# Reading a nanobody interface with stage V sporulation protein S

The target is stage V sporulation protein S from Candidatus Desantisbacteria, possibly just one domain of it. The binder is a 119-residue nanobody, numbered sequentially rather than by an antibody scheme. Every structure and outcome here is computed, with nothing measured in an assay.

Target: MEILKVASKSEAKSVANALLAIFQKGEQEIEMHMIGAGAVNESVKAVIIARGALVTQGRDIKITPSFMDIEIDGVKKTGIRMKVSA

Starting nanobody: QVQLVESGGGLVQAGGSLRLSCAASGYTSSIEYVGWYRQAPGKERELVAGILFAVGFIYYADSVKGRFTISRDNAKNTVYLQMNSLKPEDTAVYYCAALSRLRPTRGYWGQGTQVTVSS

This is the structural model for those sequences.
């Protein structure tokens, strides 16, 4: 399963291009990891963008979100994991 | 409802160019996305290039990047695929498909146009 880490500075169009490239290789699931509201917003937008091409060919997207624990510089933080299936 | 008609296919030698057209009719203002897909004999249909109108997003498959260009003429309700530096591997039936706000869970498809690239 491919894992895509999305930073708060990530651009939705660039993430969407990455999502589409992975799904077009035949992958059925991608896991997205995000910390902070900006990364979540851009990730959801990226999924919406990618969905256009996929649903047109009969592959609708489903998302299963969950919390994840992340440690940065010895500090525990809560992030979001989003499993994207097509 | 939305109808799509492809044109511009044909036989061309390797290294040549073709421009495909996808002419839309019906409720064309509802179209949000147009993609070009291709299917070679014995292979699955694959996404070649796509354009999402509202946000200006364009996607190209790795196999065609730098050689193919998708573009839109709003006045004519037509989306083009300019195919340059054609290779025998590009031989396929090419289809355009659209996603409309009127049917957001299933695309509208054209009939396809054959592209044959000889070596």

The site is mostly helical. One stretch of the target presents K13, A16, N17, L20, A21 and Q24, and another presents I49, R51, G52, A53, V55, T56 and Q57. The nanobody's CDR2 loop lies against the first stretch and target I49, while CDR1, CDR3 and part of the framework meet the second.

All mutations are in the binder. Each mutant is made from, and compared with, the best design so far.

## 1. A97Y and L99F

What happens when two CDR3 residues become aromatic?

Prediction: Affinity falls sharply. Binder A97 only grazes target T56, and binder L99 rests against target V55. The mutant cannot be placed reliably, so its contacts are unknown. The rings may be too bulky this close to the helix.

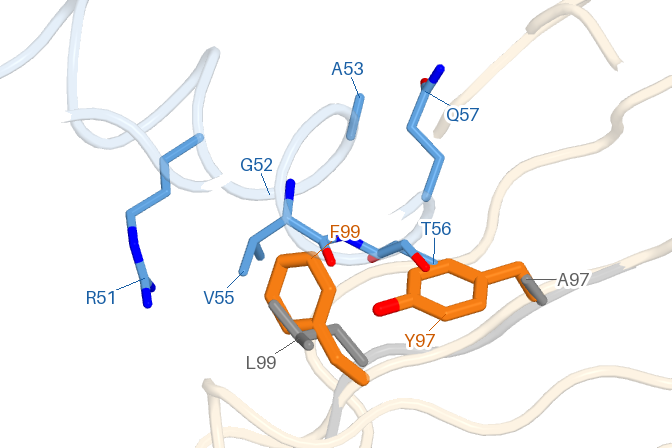
L99F and A97Y overlaid on the earlier pose near target V55 and T56, with old side chains gray, new ones orange and target residues blue. Each close-up shows one of several predicted models, with close polar atoms joined by dashes; the discussion ignores those that don't recur across predictions.

## 2. G56D and P104G

How does an aspartate in CDR2 combine with a glycine in CDR3?

Prediction: Binding is much weaker, with no dependable pose. Before mutation, binder G56 lies just within reach of target K13, and binder P104 makes a backbone hydrogen bond to target R51. Losing a flexible glycine or a rigid proline could reshape either loop.

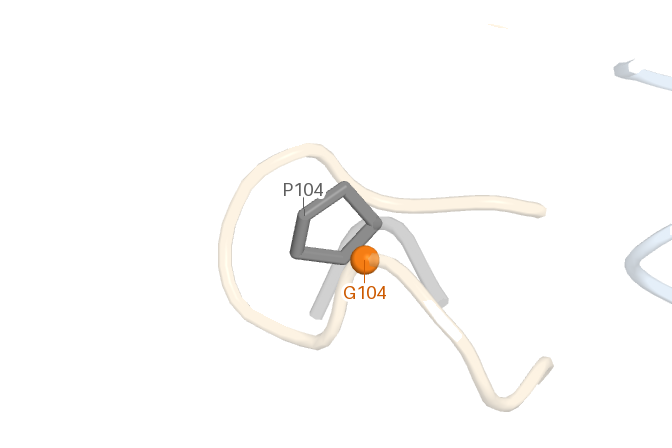
P104G, with no target residue near enough to draw.

## 3. Y33S and F57E

What if rings in CDR1 and CDR2 give way to polar side chains?

Prediction: The mutant comes out far behind, and its placement is uncertain. Binder Y33 covers target G52, A53 and T56, while binder F57 spans target K13, A16, N17, L20 and I49. Serine and glutamate probably cannot cover these largely nonpolar patches.

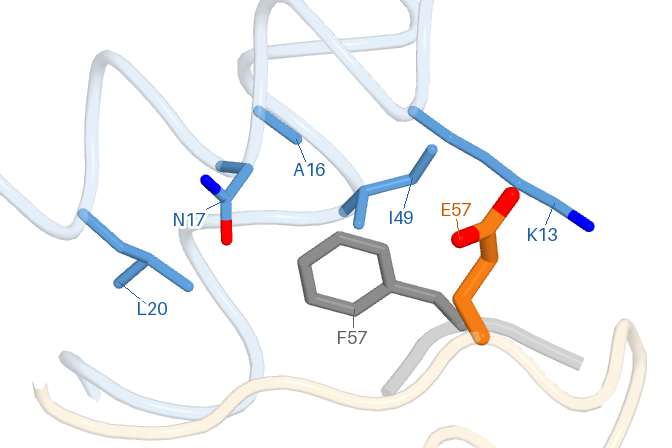
F57E overlaid on the earlier pose beside target K13, N17, L20 and I49.

## 4. L52A and I58T

What comes of trimming two hydrophobic residues in CDR2?

Prediction: Affinity rises, and both mutations are carried forward. Binder position 52 loses its contact with target I49, but position 58, previously without a steady partner, gains a backbone hydrogen bond to target N17. Binder Y37 also gains a hydrogen bond to target T56, and binder A97 settles against that same threonine. The nanobody may be seated better, though neither mutation can be credited alone.

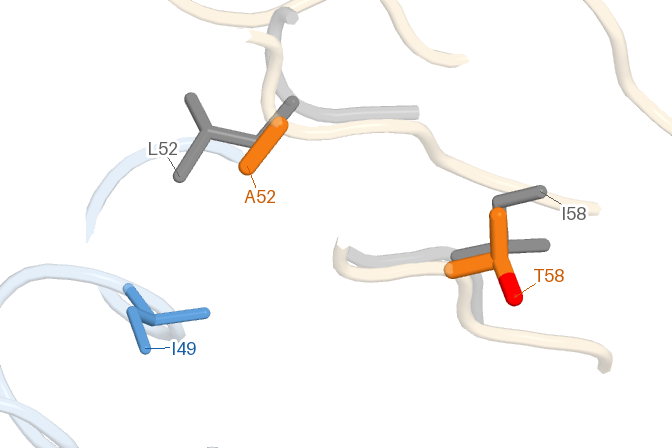
L52A and I58T, shown with target I49.

## 5. V55D and Y59M

How does CDR2 respond to an acid and a methionine?

Prediction: The pair greatly impairs binding, leaving no trustworthy pose. Binder V55 touches target I49 and hydrogen-bonds through its backbone to target K13, while binder Y59 lies against target L20 and Q24. Aspartate is a poor partner for isoleucine, and methionine lacks tyrosine's flat face, so either could be responsible.

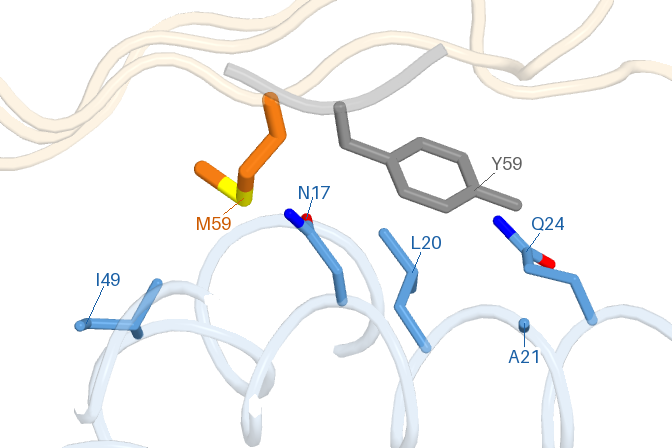
Y59M beside target L20, A21 and Q24.

## 6. Y59E and G107R

What do an acid in CDR2 and a base in CDR3 do together?

Prediction: Binding is far weaker, and the new contacts are unresolved. Glutamate puts a charge where the binder's ring meets target L20. Arginine adds bulk where binder G107 skims target V55 and T56, perhaps with little room to spare.

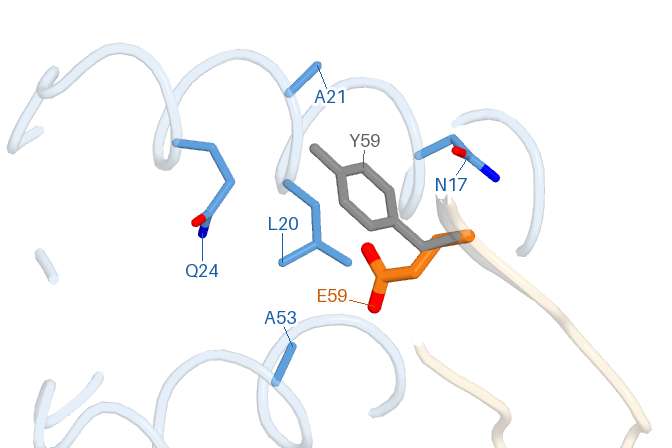
Y59E overlaid on the earlier pose near target L20 and Q24.

## 7. F57V and G107E

How does valine in CDR2 fare alongside glutamate in CDR3?

Prediction: Affinity drops steeply, and no clear pose emerges. Valine is hydrophobic but probably too short to bridge target K13, L20 and I49 as binder F57 does. Glutamate may also crowd the gap beside target V55 and T56.

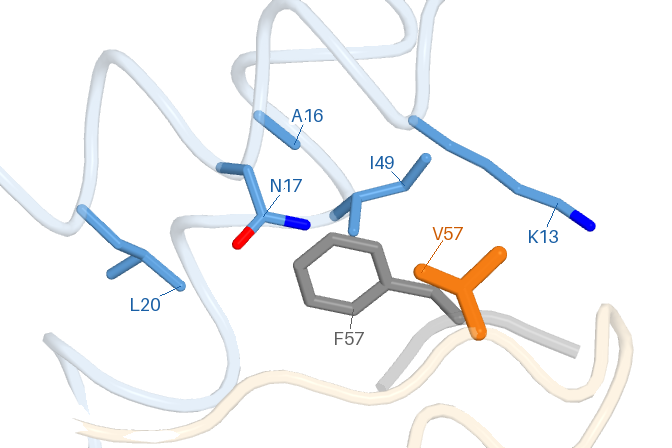
F57V overlaid on the earlier pose among target K13, A16, L20 and I49.

## 8. Y33N and G56R

What follows from asparagine in CDR1 and arginine in CDR2?

Prediction: This mutant lands well behind, without a reliable position on the target. Asparagine offers less surface than binder Y33 to target G52, A53 and T56. Arginine brings a positive charge near target K13, which may add to the cost.

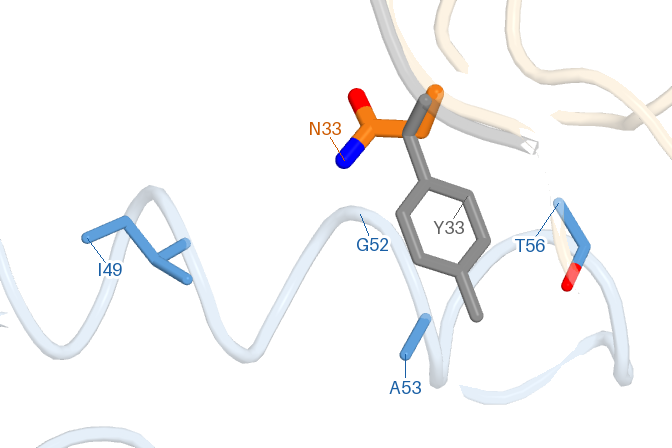
Y33N near target G52, A53 and T56.

## 9. G56K and P104G

What if lysine enters CDR2 while CDR3 loses its proline?

Prediction: Binding is weaker. Binder K56 only brushes target K13, as the glycine did, and binder G104 keeps the backbone hydrogen bond to target R51. That bond evidently does not require proline. The contacts do not explain the loss, though altered loop flexibility might.

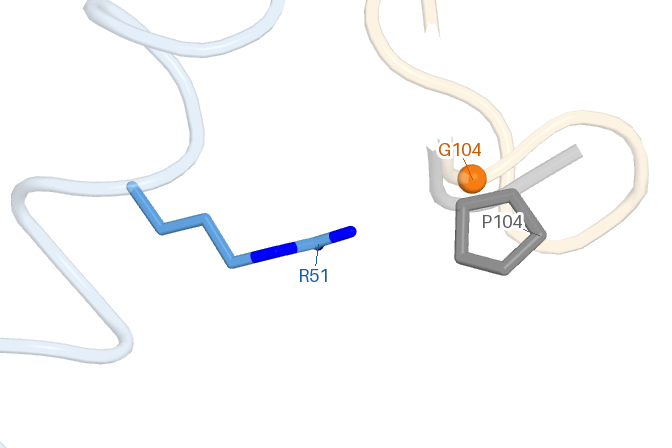
P104G beside target R51.

## 10. Y59L and A97Y

What happens when CDR2 gives up a tyrosine and CDR3 gains one?

Prediction: Affinity falls a long way, and the pose is in doubt. Leucine may not match binder Y59's reach across target L20 and Q24. Binder A97 already sits against target T56, so a ring there could clash.

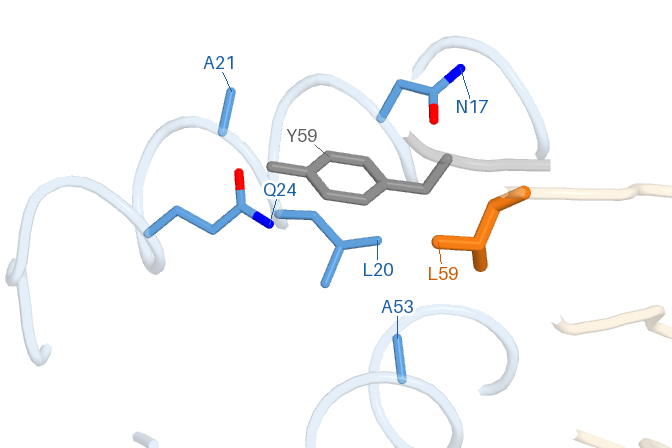
Y59L near target L20, A21 and Q24.

## 11. V55A and Y59R

How do alanine and arginine work out in CDR2?

Prediction: They severely impair binding, and the mutant finds no settled position. Alanine offers target I49 less surface than valine does, while arginine replaces the ring beside target L20 with a flexible, charged chain. Both plausibly erode nonpolar contact.

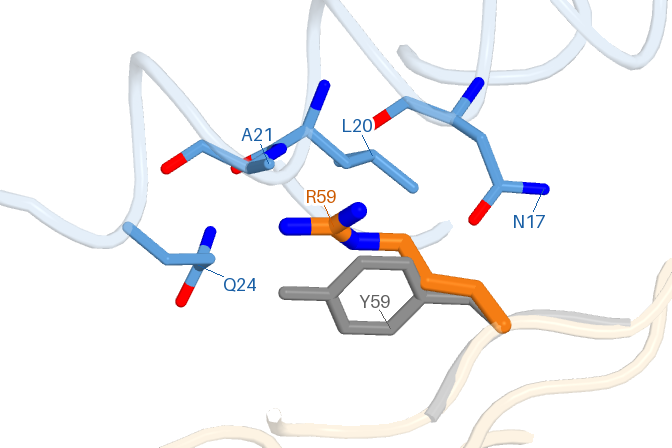
Y59R overlaid on the earlier pose beside target L20 and Q24.

## 12. T58K and A97H

What is the effect of lysine in CDR2 with histidine in CDR3?

Prediction: Binding is much weaker, with the new contacts undetermined. Binder T58 bonds to target N17 through its backbone, which lysine could in principle do too. Histidine, like tyrosine, may be too large for alanine's place against target T56.

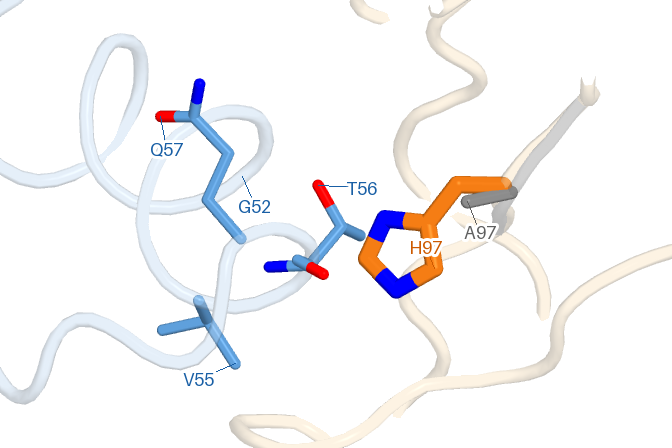
A97H overlaid on the earlier pose near target V55, T56 and Q57.

## 13. Y33R and T58A

Where do arginine in CDR1 and alanine in CDR2 leave the design?

Prediction: It comes out far behind and cannot be positioned with confidence. Arginine is large but may not lie over target G52 and A53 as binder Y33 does. Alanine might also shift the binder backbone that bonds to target N17.

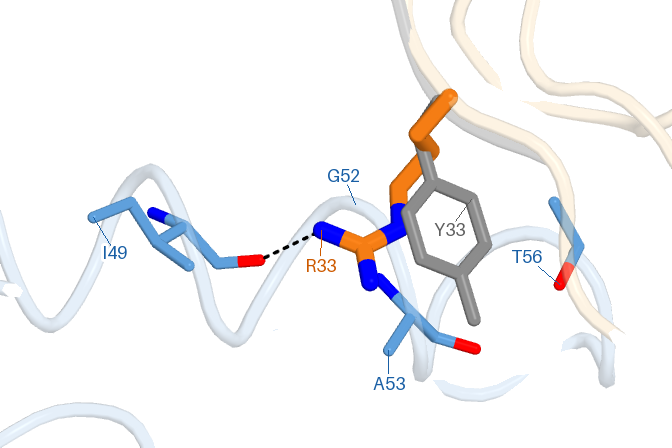
Y33R beside target G52, A53 and T56.

## 14. G56D and R106G

What results from adding an acid to CDR2 and removing a base from CDR3?

Prediction: Affinity falls. Binder D56 gains a backbone hydrogen bond to target K13, but binder V55 loses its own, so one bond merely replaces another. Binder position 106 stays in marginal contact with target V55. Acidic and basic replacements for binder G56 have all accompanied losses, suggesting that glycine suits the loop.

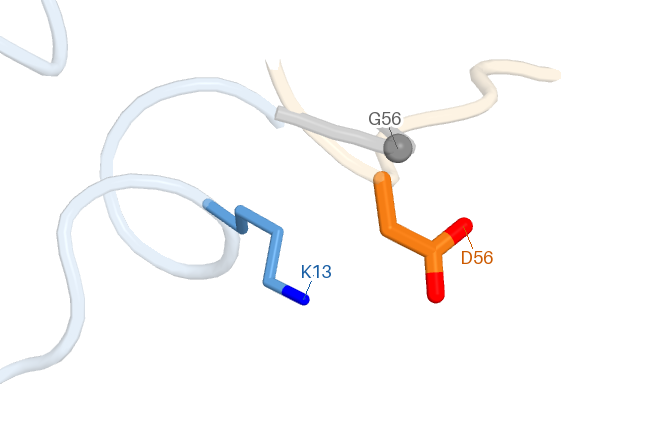
G56D next to target K13.

## 15. Y33F and Y59L

What if tyrosines in CDR1 and CDR2 become purely hydrophobic residues?

Prediction: Binding weakens greatly, and no convincing pose remains. Phenylalanine keeps the ring that faces target G52, A53 and T56, dropping only the hydroxyl. Leucine removes the ring beside target L20 and Q24. Since Y59L may account for the loss, the importance of binder Y33's hydroxyl stays open.

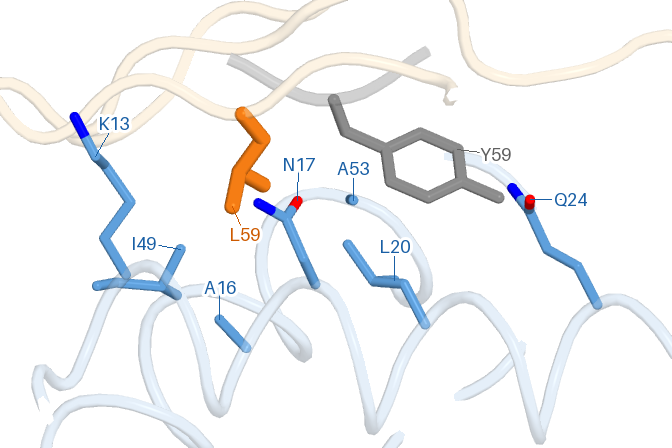
Y59L near target N17, L20 and Q24.

## 16. V55L and T105R

How do longer side chains in CDR2 and CDR3 affect the design?

Prediction: They improve binding, and both are kept. Binder L55 retains the contact with target I49 and now lies against target K13, although the backbone hydrogen bond is not seen here. Binder R105 remains peripheral to target R51 and V55 and just reaches D60 in a target loop. Extra nonpolar contact or a weak charge attraction could each contribute.

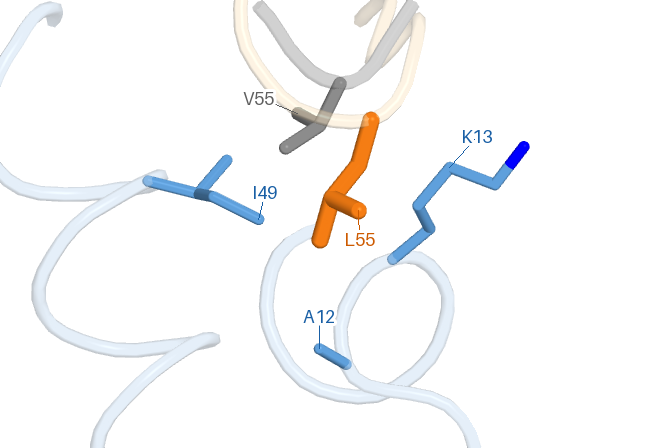
V55L beside target A12, K13 and I49.

## 17. V34M

What does methionine do next to binder Y33 in CDR1?

Prediction: Binding is stronger, and V34M is retained. Neither valine nor methionine steadily touches the target, yet binder A52 gains contact with target I49, and binder Y59 with target A21. This position usually points into the nanobody's core, so the benefit probably comes indirectly, through the seating of nearby residues.

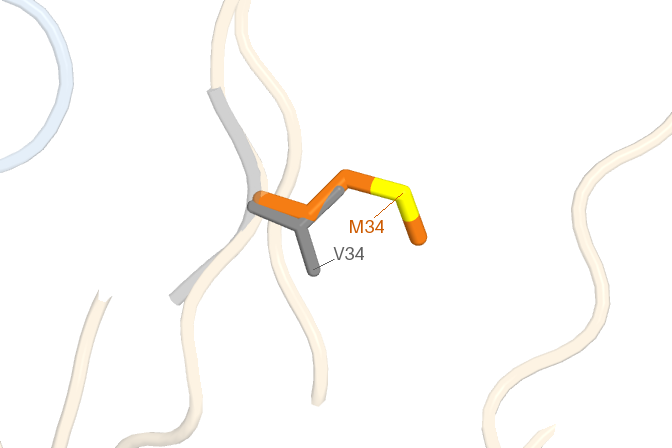
V34M, with no target residue close enough to show.

## 18. A52F and L99S

How does a ring in CDR2 pair with a serine in CDR3?

Prediction: The mutant comes out behind. Binder F52 touches target I49, as alanine already does. Binder S99 stays against target G52 and hydrogen-bonds to its backbone, but loses leucine's contact with target V55. Binder W109 gains a hydrogen bond to the backbone of target T56. The new bonds may not repay the lost hydrophobic contact, or the ring may be too bulky.

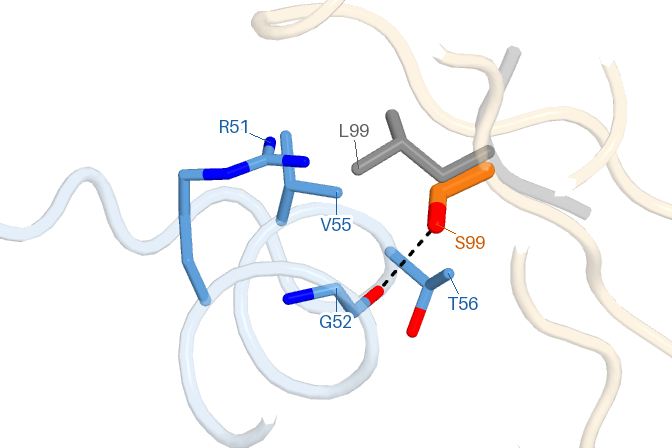
L99S near target G52, V55 and T56.

## What this target wants

The best design overall is mutant 17, carrying V34M, L52A, V55L, I58T and T105R. Its predicted binding is much stronger than the starting nanobody's, with moderate confidence in the interface.

Final nanobody: QVQLVESGGGLVQAGGSLRLSCAASGYTSSIEYMGWYRQAPGKERELVAGIAFALGFTYYADSVKGRFTISRDNAKNTVYLQMNSLKPEDTAVYYCAALSRLRPRRGYWGQGTQVTVSS

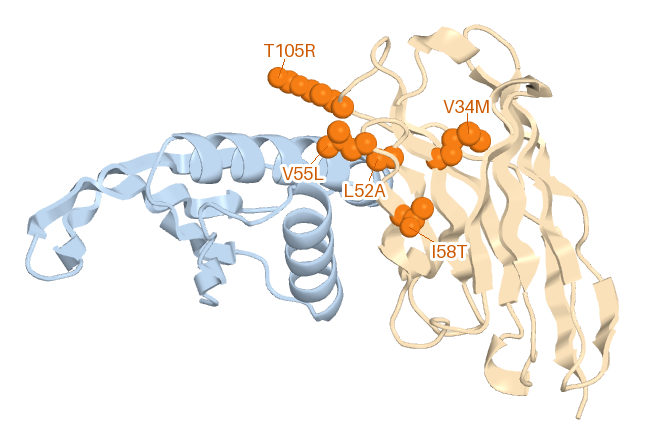
The final complex, with the target pale blue, the binder pale orange and side chains that differ from the start as orange spheres.

The predictions favor aromatic cover over both helical stretches: binder F57 across target K13, A16, N17, L20 and I49, binder Y59 over target L20, A21 and Q24, and binder Y33 over target G52, A53 and T56. They also favor leucine at binder 55, against target K13 and I49, and at binder 99, against target G52 and V55.

In the final model, the backbones of binder L55 and P104 hydrogen-bond to target K13 and R51, respectively. The framework contributes too: binder Y37 bonds to target A53 and T56, binder L47 meets target Q24, and binder W109 meets target T56.

Small residues appear to suit binder positions 52, 56, 97 and 107. The predictions argue against enlarging them, replacing the three central rings with smaller or charged side chains, or trading hydrophobic contact for a hydrogen bond. Because nearly all mutations come in pairs, these preferences remain inferences for any single position.